Researcher: The target is [ribosomal protein bS18]-alanine N-acetyltransferase, from Bacteria.
Target sequence: MELITGVRPMIGKDIEEVARLERVCFSEYWSENLIRSGLDSRLDTYFVYQDHDRILGYSIIRVLADEGEIQRIAVYPNYRRQGIARKLMDAMVSFSKTRGVRAIALEVRESNEGARKLYESYGFRQEAVRKGYYHSPQEDAVIMWNREI
Starting binder sequence: MSEEEEEEIEEKAEEYLEKLLEEDMEYDPEEVKERLEEVKEELKKSKALFKAFLKAFARELKLNYPGDKELENRIIENVVLPLYDEAEEEEEQ

The predicted pose of the binder on its target:
């Protein structure tokens, strides 16, 4: 009987599943070793969304002093629009508040209207564009901030 | 510190960062440390400005060097964070 559905901190047993999720979600995916090293980071905190015995999404928040930076957020494509990304966002924002964070930044593809609307609903606003930041295809990044955490 | 004062410091920190980035710097951790120590000396009269500069540098490192996450992490954890912590301690003397 699988008893857990929801967001929790990543643990060592999750690494292989997160590495598989990475390969599905990103053309330039992170290696399993890089993901493993993140469990010992003093700056980055990893969250997973677990549904019974499966991991369907994950995210990473970096805290440096009073600023947070979303390093990664991913959900399997066929599980999107089920609130998983919102639950991961909620966890990262809540964690940031416990760490005294006052502002959080992120980057997103200019064309990704769904993600941009999600972030706007969390109080993020566009502040800059970084040209050519993304590859495959090449695309500008929108830099978004929430400065009222 | 007022929001207006914080914005002025962050703007000045960005100006310093832009000057540093115009140089053709390799992101070797030891070279980065030497360069940031020089900035620390140039900005020694304002610990707030130096700390704002360090935060801006860490963010810009990610944006300018996306192909080597391990190197990025090493620089931030072993160079930027210790300098930030030192600036915090010196400010409280």
């Amino acid at each position: 009987m699988e008893l857990i559905t929801g967001v929790r901190p990543m643990i060592g047993k999750d690494i292989e599943e997160v590495a598989r999720l990475e390969r599905v979600c990103f053309s330039e995916y992170w290696s399993e070793n890089l993901i493993r090293s993140g469990l010992d980071s003093r700056l980055d905190t990893y969250f997973v969304y677990q549904d019974h015995d499966r991991i369907l999404g994950y995210s990473i928040i970096r805290v440096l002093a009073d600023e947070g930076e979303i390093q990664r957020i991913a959900v399997y494509p066929n599980y999107r629009r089920q609130g998983i990304a919102r639950k991961l966002m909620d966890a990262m924002v809540s964690f940031s508040k416990t760490r005294g964070v006052r502002a959080i930044a992120l980057e997103v593809r200019e064309s990704n209207e769904g993600a941009r609307k999600l972030y706007e609903s969390y109080g993020f606003r566009q502040e800059a564009v970084r040209k050519g930041y993304y590859h495959s295809p090449q695309e500008d990044a929108v830099i978004m901030w929430n400065r009222e955490i | 510190m007022s929001e207006e004062e914080e914005e002025e410091i962050e703007e000045k920190a960005e100006e310093y960062l832009e000057k540093l980035l115009e140089e053709d710097m390799e992101y070797d951790p030891e070279e980065v440390k030497e360069r940031l120590e020089e900035v620390k000396e140039e900005l020694k009269k304002s610990k707030a400005l130096f700390k704002a500069f360090l935060k801006a540098f860490a963010r810009e490192l990610k944006l300018n060097y996306p192909g080597d996450k391990e190197l990025e992490n090493r620089i931030i954890e072993n160079v930027v964070l210790p300098l930030y912590d030192e600036a915090e301690e010196e400010e409280e003397q």
The complexes are modelled, and every verdict on binding is read from those modelled interfaces; nothing here is measured.

Researcher: Trial 1 changes two loop positions in the binder, serine 46 to aspartate and proline 66 to lysine. Neither old residue has a steady contact with the target. How is the thermodynamic favourability of binding affected?

Modeller: It is predicted to stay about where it was, so the working design remains the starting one. Asp46 still meets nothing. Lys66 now rests against the target's His135, and the binder's Glu77 also touches Ser41. Both positions probably lie too far from the main contacts to matter much.

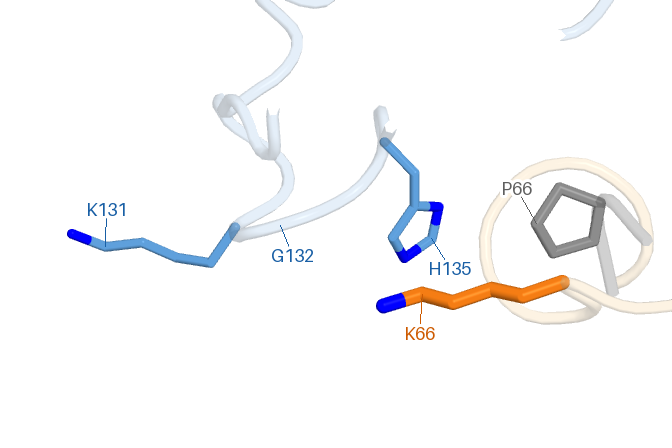
Close-up of proline 66 to lysine, old side chain in gray and new one in orange, with the target's Lys131, Gly132 and His135 in blue. Only one of the repeated predictions is pictured each time, with dashes for its possible hydrogen bonds; the discussion ignores those that don't recur across predictions.

Researcher: Trial 2 moves to the helices. In helix 3, lysine 55 to tyrosine replaces a residue that forms salt bridges with the target's Asp66 and Glu67. In helix 4, glutamate 70 to tryptophan replaces one that only grazes Leu34. Does this pair reduce the binder's affinity for the target?

Modeller: Yes, predicted affinity falls by a large margin, and neither mutation is kept. The model finds no trustworthy arrangement for the pair, so no new contacts can be read. A likely factor is that tyrosine lacks the positive charge that answers Asp66 and Glu67, though the bulky tryptophan may share the blame.

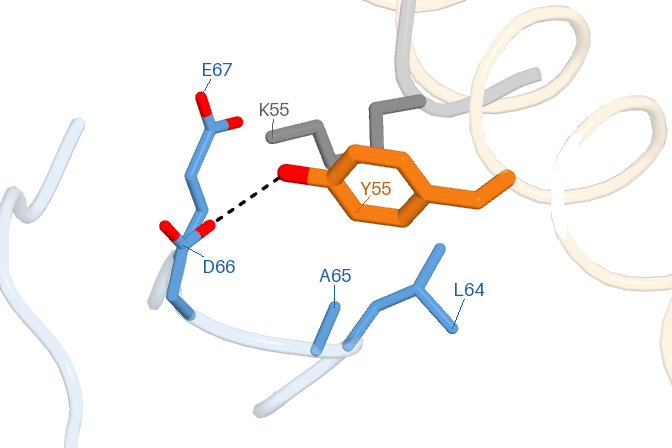
Close-up of lysine 55 to tyrosine, with the target's Leu64, Ala65, Asp66 and Glu67.

Researcher: Trial 3 stays in helix 4, with glutamate 70 to glutamine and glutamate 72 to leucine. Glu70 grazes Leu34, while Glu72 holds a salt bridge with the target's Arg62. Is this variant worse at binding than the working design?

Modeller: No, the two are predicted to be comparable, and the working design stands. Gln70 sits more firmly against Leu34, but Leu72 has no steady contact. Elsewhere, the binder's Asn64 and Lys69 lose hydrogen bonds to Arg130 and Gln71, while Glu77 gains one to the backbone of Arg42. On contacts alone I'd expect a loss, so they don't explain the steady result.

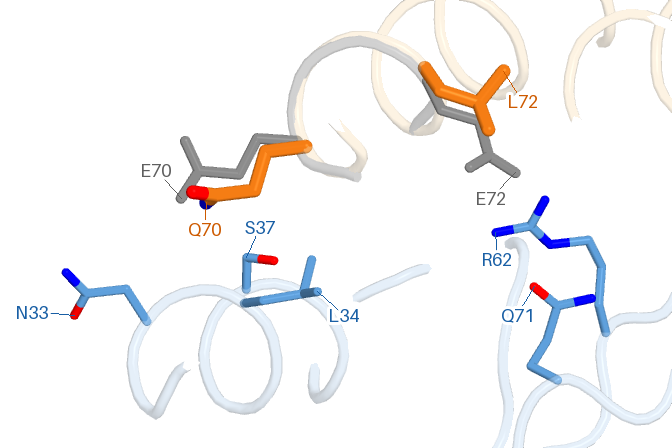
Close-up of glutamate 70 to glutamine and glutamate 72 to leucine, with the target's Asn33, Leu34, Ser37, Arg62 and Gln71.

Researcher: Trial 4 combines lysine 55 to phenylalanine, lysine 62 to glutamate and isoleucine 76 to leucine. Lys55 has its two acidic partners. Lys62, also in helix 3, bonds to the backbone of Ile70 and forms a salt bridge with Glu107. Ile76, in helix 4, lies against Leu43. Does the trio leave binding intact?

Modeller: No, it is predicted to impair binding severely, so none of it is carried forward. Phe55 touches Leu64 and Glu67 but has no salt bridge. Glu62 pairs with Arg62 and bonds to Gln71, yet it sits near the target's Glu69 and Glu107. Leu76 makes only faint contact with Leu43 and Arg62. The probable problem is charge: two lysines are gone from an acidic patch, and one has become acidic itself.

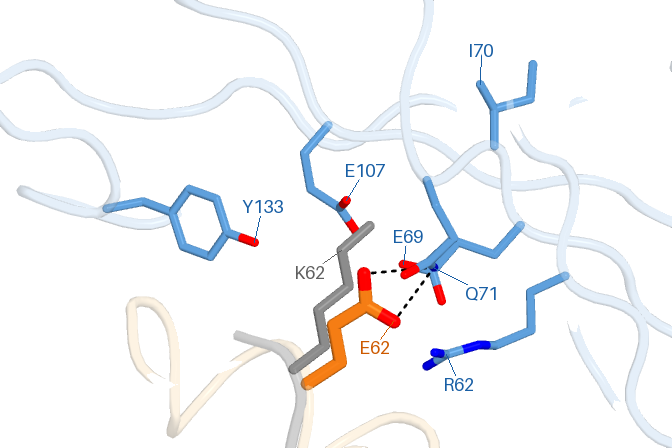
Close-up of lysine 62 to glutamate, with the target's Arg62, Glu69, Ile70, Gln71, Glu107 and Tyr133.

Researcher: Trial 5 keeps a positive charge at one of those sites, with lysine 55 to arginine. It adds leucine 63 to lysine and glutamate 72 to arginine. Leu63, in helix 3, nestles against Glu107, Arg130 and Tyr133, and Glu72 pairs with Arg62. How is the thermodynamic favourability of binding affected?

Modeller: It is predicted to go down, and far down, so the working design is unchanged. None of the three new side chains has a placement I can trust. One plausible reason is repulsion, since two of the mutations bring positive charge towards target arginines, Arg130 and Arg62. The trial can't show whether arginine at 55 would be tolerated alone.

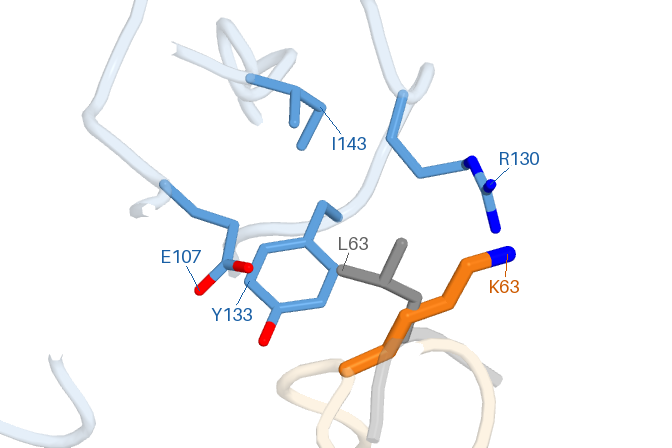
Close-up of leucine 63 to lysine, the variant laid onto the earlier design's pose, with the target's Glu107, Arg130, Tyr133 and Ile143.

Researcher: Trial 6 tests alanine 58 to glutamate in helix 3, plus leucine 81 to glutamine and tyrosine 84 to alanine in helix 4. Ala58 skims Leu64, Leu81 rests on Leu43, and Tyr84 covers Ala65. Does this reduce the binder's affinity for the target?

Modeller: Yes, the predicted drop is large, and all three mutations are dropped. Again the modelled interface is too uncertain to read contacts from. The set puts polar or smaller groups where the binder met Leu43, Leu64 and Ala65, which probably weakens nonpolar contact there. It doesn't say which change costs most.

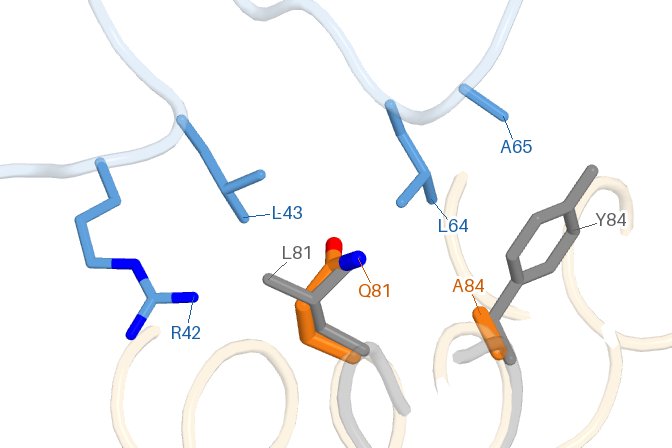
Close-up of leucine 81 to glutamine and tyrosine 84 to alanine, the variant laid onto the earlier design's pose, with the target's Arg42, Leu43, Leu64 and Ala65.

Researcher: Trial 7 takes glutamate 6 to arginine, in helix 1, together with proline 66 to lysine. Glu6 forms a salt bridge with the target's Arg102, and Pro66 touches nothing steadily. Is this variant worse at binding than the working design?

Modeller: No, it is predicted to be better, so Arg6 and Lys66 both carry forward. Arg6 ends up near Arg102, like charge beside like, which looks unfavourable. However, the binder's Glu10 now forms a salt bridge with Arg102, and Lys66 lies against Tyr133. Glu10 may make up for the lost pairing, but the contacts don't fully explain the gain or divide the credit.

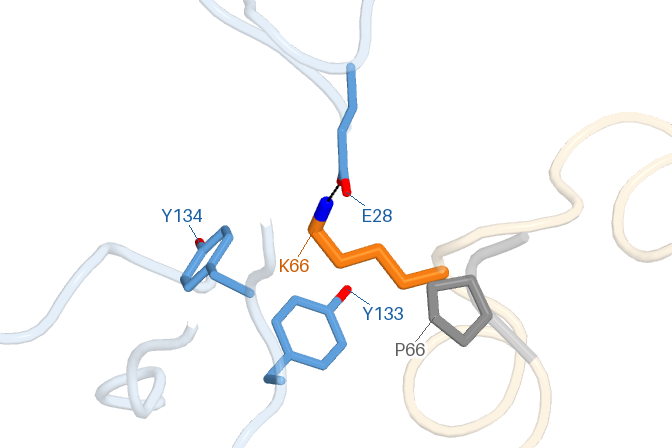
Close-up of proline 66 to lysine, with the target's Glu28, Tyr133 and Tyr134.

Researcher: Trial 8 builds on that with arginine 59 to isoleucine, glutamate 72 to tyrosine and glutamate 77 to tyrosine. Arg59, in helix 3, forms salt bridges with Glu69 and Glu107 and lies along Trp145. Glu72 pairs with Arg62. Glu77, in helix 4, bonds to Ser41 and touches Leu43. Does the trio leave binding intact?

Modeller: No, predicted binding is badly impaired, and the working design keeps its old residues. The model offers no dependable placement for the new side chains. Isoleucine can't replace arginine's charge beside Glu69 and Glu107, which is a likely contributor. The two tyrosines can't be judged separately here.

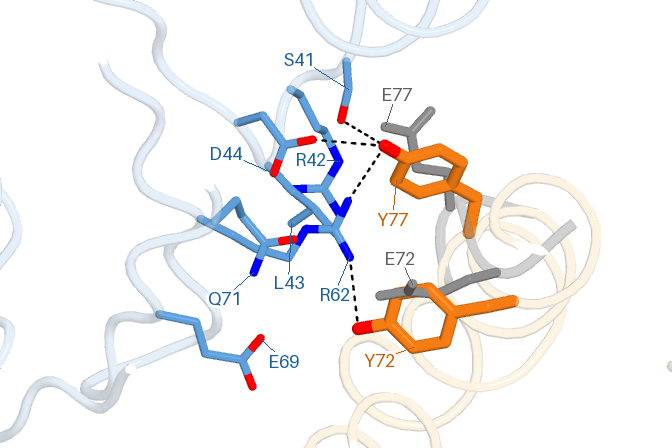
Close-up of glutamate 77 to tyrosine and glutamate 72 to tyrosine, with the target's Ser41, Arg42, Leu43, Asp44, Arg62, Glu69 and Gln71.

Researcher: Trial 9 retries glutamate 72 to tyrosine, now with alanine 58 to leucine. The old residues are the partner of Arg62 and the small one skimming Leu64. How is the thermodynamic favourability of binding affected?

Modeller: It is predicted to be essentially unaffected, so neither mutation is adopted. Tyr72 swaps the salt bridge for a hydrogen bond to Arg62, and Leu58 only brushes Leu43, Arg62 and Leu64. The binder's Lys62 gains a salt bridge with Glu69, while Lys69 loses its hydrogen bond to Gln71. These gains and losses may roughly cancel.

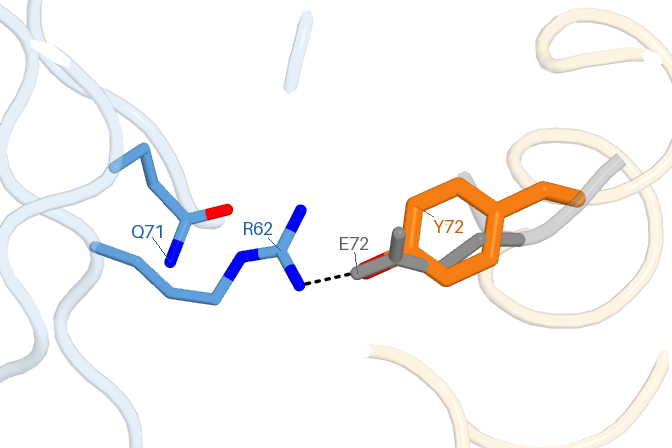
Close-up of glutamate 72 to tyrosine, with the target's Arg62 and Gln71.

Researcher: Trial 10 pairs arginine 59 to isoleucine with lysine 69 to leucine. Arg59 has its two acidic partners and Trp145. Lys69, in helix 4, rests on Trp30 and Leu34 and bonds to Gln71, despite sitting near Arg62. Does this reduce the binder's affinity for the target?

Modeller: Yes, by a wide margin in the prediction, and both are rejected. Ile59 barely reaches Glu67 and Glu69. Leu69 keeps Trp30 and Leu34 but loses the bond to Gln71. A salt bridge gained between the binder's Lys62 and Glu69 doesn't rescue the design. The likeliest cost is that both new side chains give up polar partners and bring only nonpolar surface.

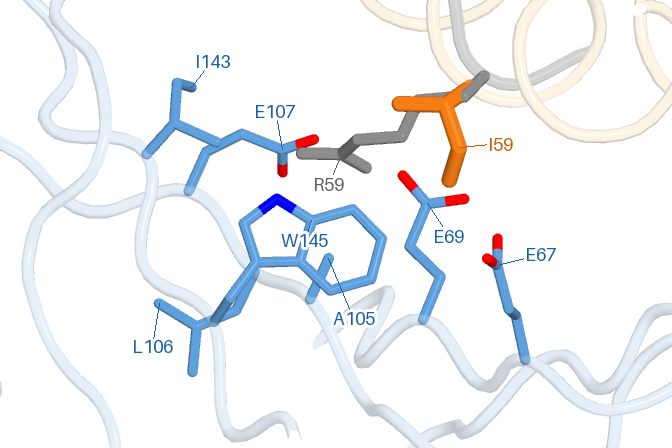
Close-up of arginine 59 to isoleucine, with the target's Glu67, Glu69, Ala105, Leu106, Glu107, Ile143 and Trp145.

Researcher: Trial 11 is gentler on paper: lysine 62 to arginine, leucine 63 to valine and leucine 81 to valine. Lys62 bonds to the backbone of Ile70 and pairs with Glu107. Leu63 touches Glu107, Arg130 and Tyr133, and Leu81 touches Leu43 and Leu64. Is this variant worse at binding than the working design?

Modeller: Yes, it is predicted to be plainly worse, so nothing changes. Arg62 keeps its old bonds and adds a salt bridge with Glu69. Val63 loses touch with Glu107, and Val81 with Leu64. The binder's Arg59 also trades Glu69 and Glu107 for Glu67. The shorter valines probably fill less of the space the leucines covered.

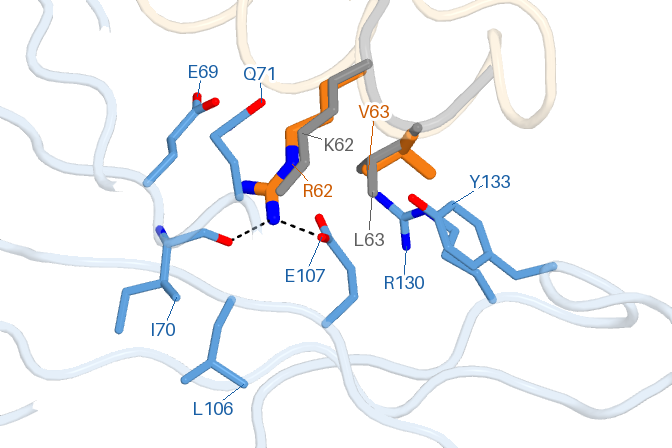
Close-up of lysine 62 to arginine and leucine 63 to valine, with the target's Glu69, Ile70, Gln71, Leu106, Glu107, Arg130 and Tyr133.

Researcher: Trial 12 brings lysine 62 to tyrosine, isoleucine 76 to alanine and glutamate 77 to tyrosine. Lys62 has its Ile70 and Glu107 bonds, Ile76 lies on Leu43, and Glu77 bonds to Ser41 beside Leu43. Does the trio leave binding intact?

Modeller: Yes, and it is predicted to improve it, so all three join the working design. Tyr62 lies across Glu69, Gln71 and Glu107 and bonds to Glu107. Tyr77 covers Gly38, Ser41 and Leu43 and bonds to Asp44, while Ala76 makes only light contact. In helix 1, Glu3 replaces Glu10 as Arg102's partner. The tyrosines probably help by joining broad aromatic contact to a polar group, but the three mutations weren't separated.

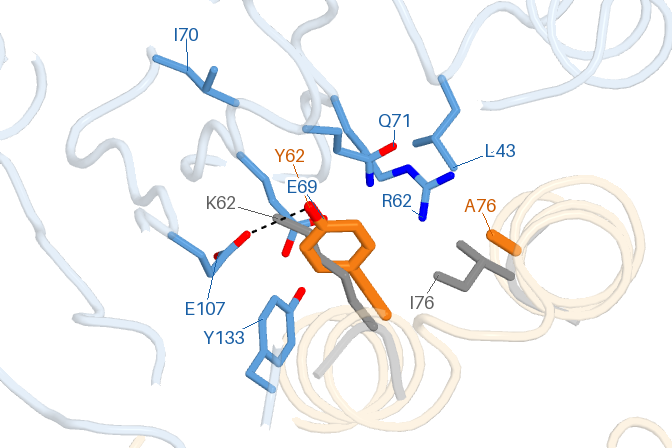
Close-up of lysine 62 to tyrosine and isoleucine 76 to alanine, with the target's Leu43, Arg62, Glu69, Ile70, Gln71, Glu107 and Tyr133.

Researcher: Trial 13 probes that surface with leucine 63 to valine, glutamate 72 to alanine and tyrosine 77 to phenylalanine. Leu63 has Glu107, Arg130 and Tyr133, Glu72 has Arg62, and Tyr77 has its bond to Asp44. How is the thermodynamic favourability of binding affected?

Modeller: It is predicted to go down, a plain loss, so the working design holds. Val63 again misses Glu107, and Ala72 touches nothing. Phe77 keeps its neighbours and adds Ser37, but has no bond to Asp44. The binder's Tyr62 also shifts from Glu69 and Gln71 towards Tyr133. Lost polar pairing is a reasonable suspect, though the blame can't be divided.

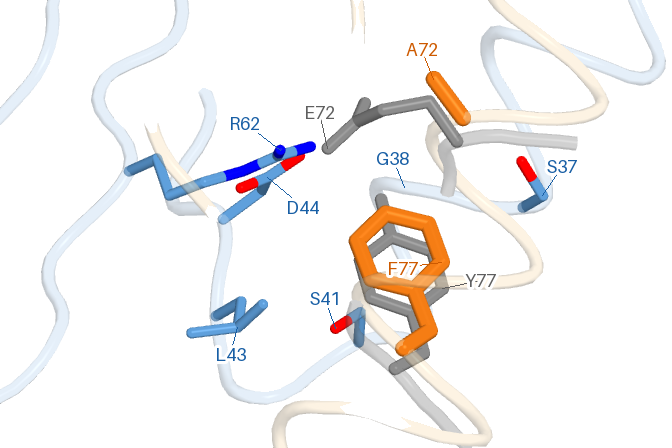
Close-up of tyrosine 77 to phenylalanine and glutamate 72 to alanine, with the target's Ser37, Gly38, Ser41, Leu43, Asp44 and Arg62.

Researcher: Trial 14 tries glutamate 14 to arginine in helix 1 with glutamate 72 to tyrosine. Glu14 has no steady contact, and Glu72 still pairs with Arg62. Does this reduce the binder's affinity for the target?

Modeller: Yes, predicted affinity is clearly lower, and neither mutation is kept. Arg14 meets nothing, and this time Tyr72 doesn't hold Arg62 either. The binder's Lys69 also loses its bond to Gln71. The missing salt bridge with Arg62 may account for part of the loss.

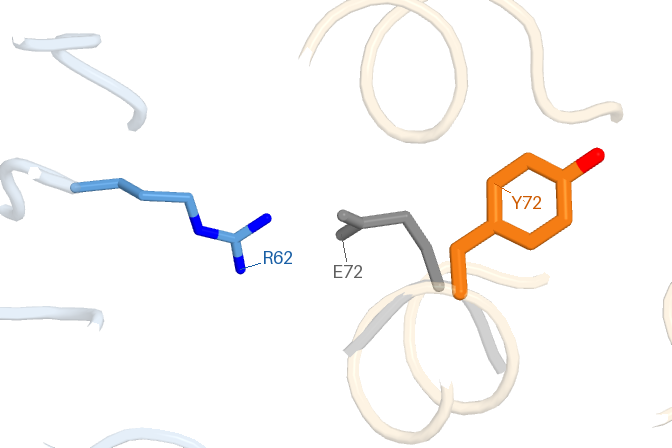
Close-up of glutamate 72 to tyrosine, with the target's Arg62.

Researcher: Trial 15 returns to arginine 59 to isoleucine, now with glycine 67 to aspartate in the loop after helix 3. Arg59 has Glu69, Glu107 and Trp145, and Gly67 has no steady contact. Is this variant worse at binding than the working design?

Modeller: Yes, it is predicted to be worse, so Arg59 and Gly67 stay. Ile59 still leans on Glu69 and Trp145, but both salt bridges are gone. Asp67 bonds to His135 while sitting near Glu28, a like charge. Losing arginine's charge beside two glutamates probably matters.

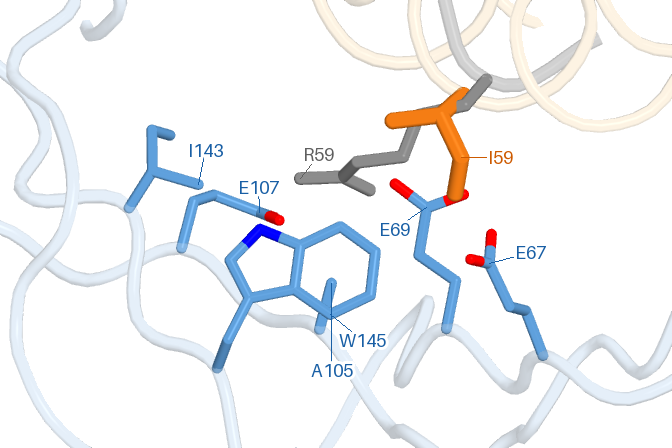
Close-up of arginine 59 to isoleucine, with the target's Glu67, Glu69, Ala105, Glu107, Ile143 and Trp145.

Researcher: Trial 16 joins alanine 58 to leucine and lysine 69 to leucine. Ala58 skims Leu64, and Lys69 touches Trp30 and Leu34 and bonds to Gln71. Does the pair leave binding intact?

Modeller: No, predicted binding is heavily impaired, and the working design is unchanged. Leu58 now sits firmly against Leu43, Arg62 and Leu64, and Leu69 keeps Trp30 and Leu34 without the bond to Gln71. Glu3 loses Arg102, and Tyr62 loses its contact with Glu107. The added bulk at 58 may disturb the fit, but the contacts don't prove it.

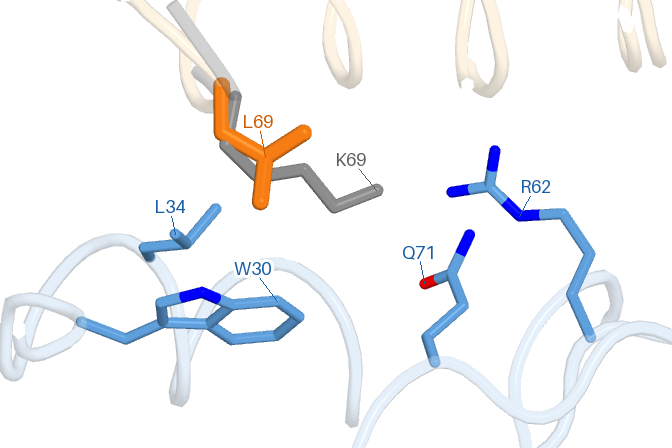
Close-up of lysine 69 to leucine, with the target's Trp30, Leu34, Arg62 and Gln71.

Researcher: Which design comes out best overall, and how does it compare with the start?

Modeller: The one set in trial 12, carrying arginine 6, tyrosine 62, lysine 66, alanine 76 and tyrosine 77. It is predicted to bind far better than the starting design.
Final binder sequence: MSEEEREEIEEKAEEYLEKLLEEDMEYDPEEVKERLEEVKEELKKSKALFKAFLKAFARELYLNYKGDKELENRIAYNVVLPLYDEAEEEEEQ

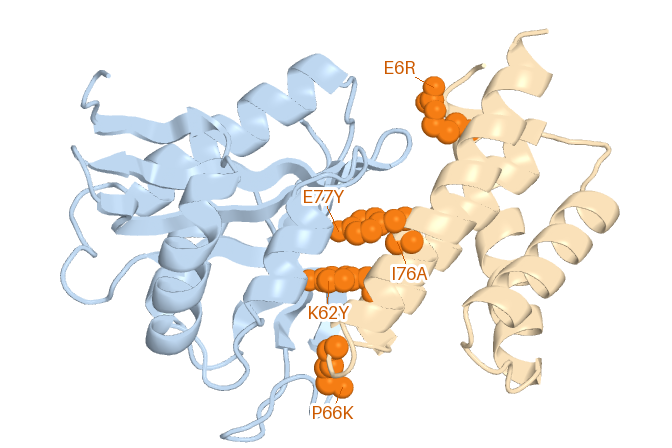
The whole final complex, target in pale blue and binder in pale orange, with the side chains that differ from the start as orange spheres.

Researcher: So what does this target want from a binder?

Modeller: The predictions favor a helix 3 that matches charge to an acidic patch. Lys55 faces Asp66 and Glu67, and Arg59 faces Glu69 and Glu107; every trial that replaces either one loses, though always alongside other mutations. Position 62 favors tyrosine over lysine as part of a winning trio, while glutamate and arginine appear in losing sets. Leu63 should stay a full-sized nonpolar residue, since valine and lysine both feature in losses.

In helix 4, Tyr77 suits the surface around Gly38, Leu43 and Asp44. Lys69 seems to need both its nonpolar contacts and its bond to Gln71, and Leu81 and Tyr84 are best left covering Leu43, Leu64 and Ala65. Glu72 pairs well with Arg62, but its replacements range from neutral to harmful, so that preference is softer.

Avoid acidic groups facing Glu69 and Glu107, added positive charge near Arg62 and Arg130, and trimmed nonpolar side chains at 63 and 81. The loop at 46 and 66 looks permissive. Arginine at 6 comes with a gain, but why it helps, or whether it does so alone, remains open.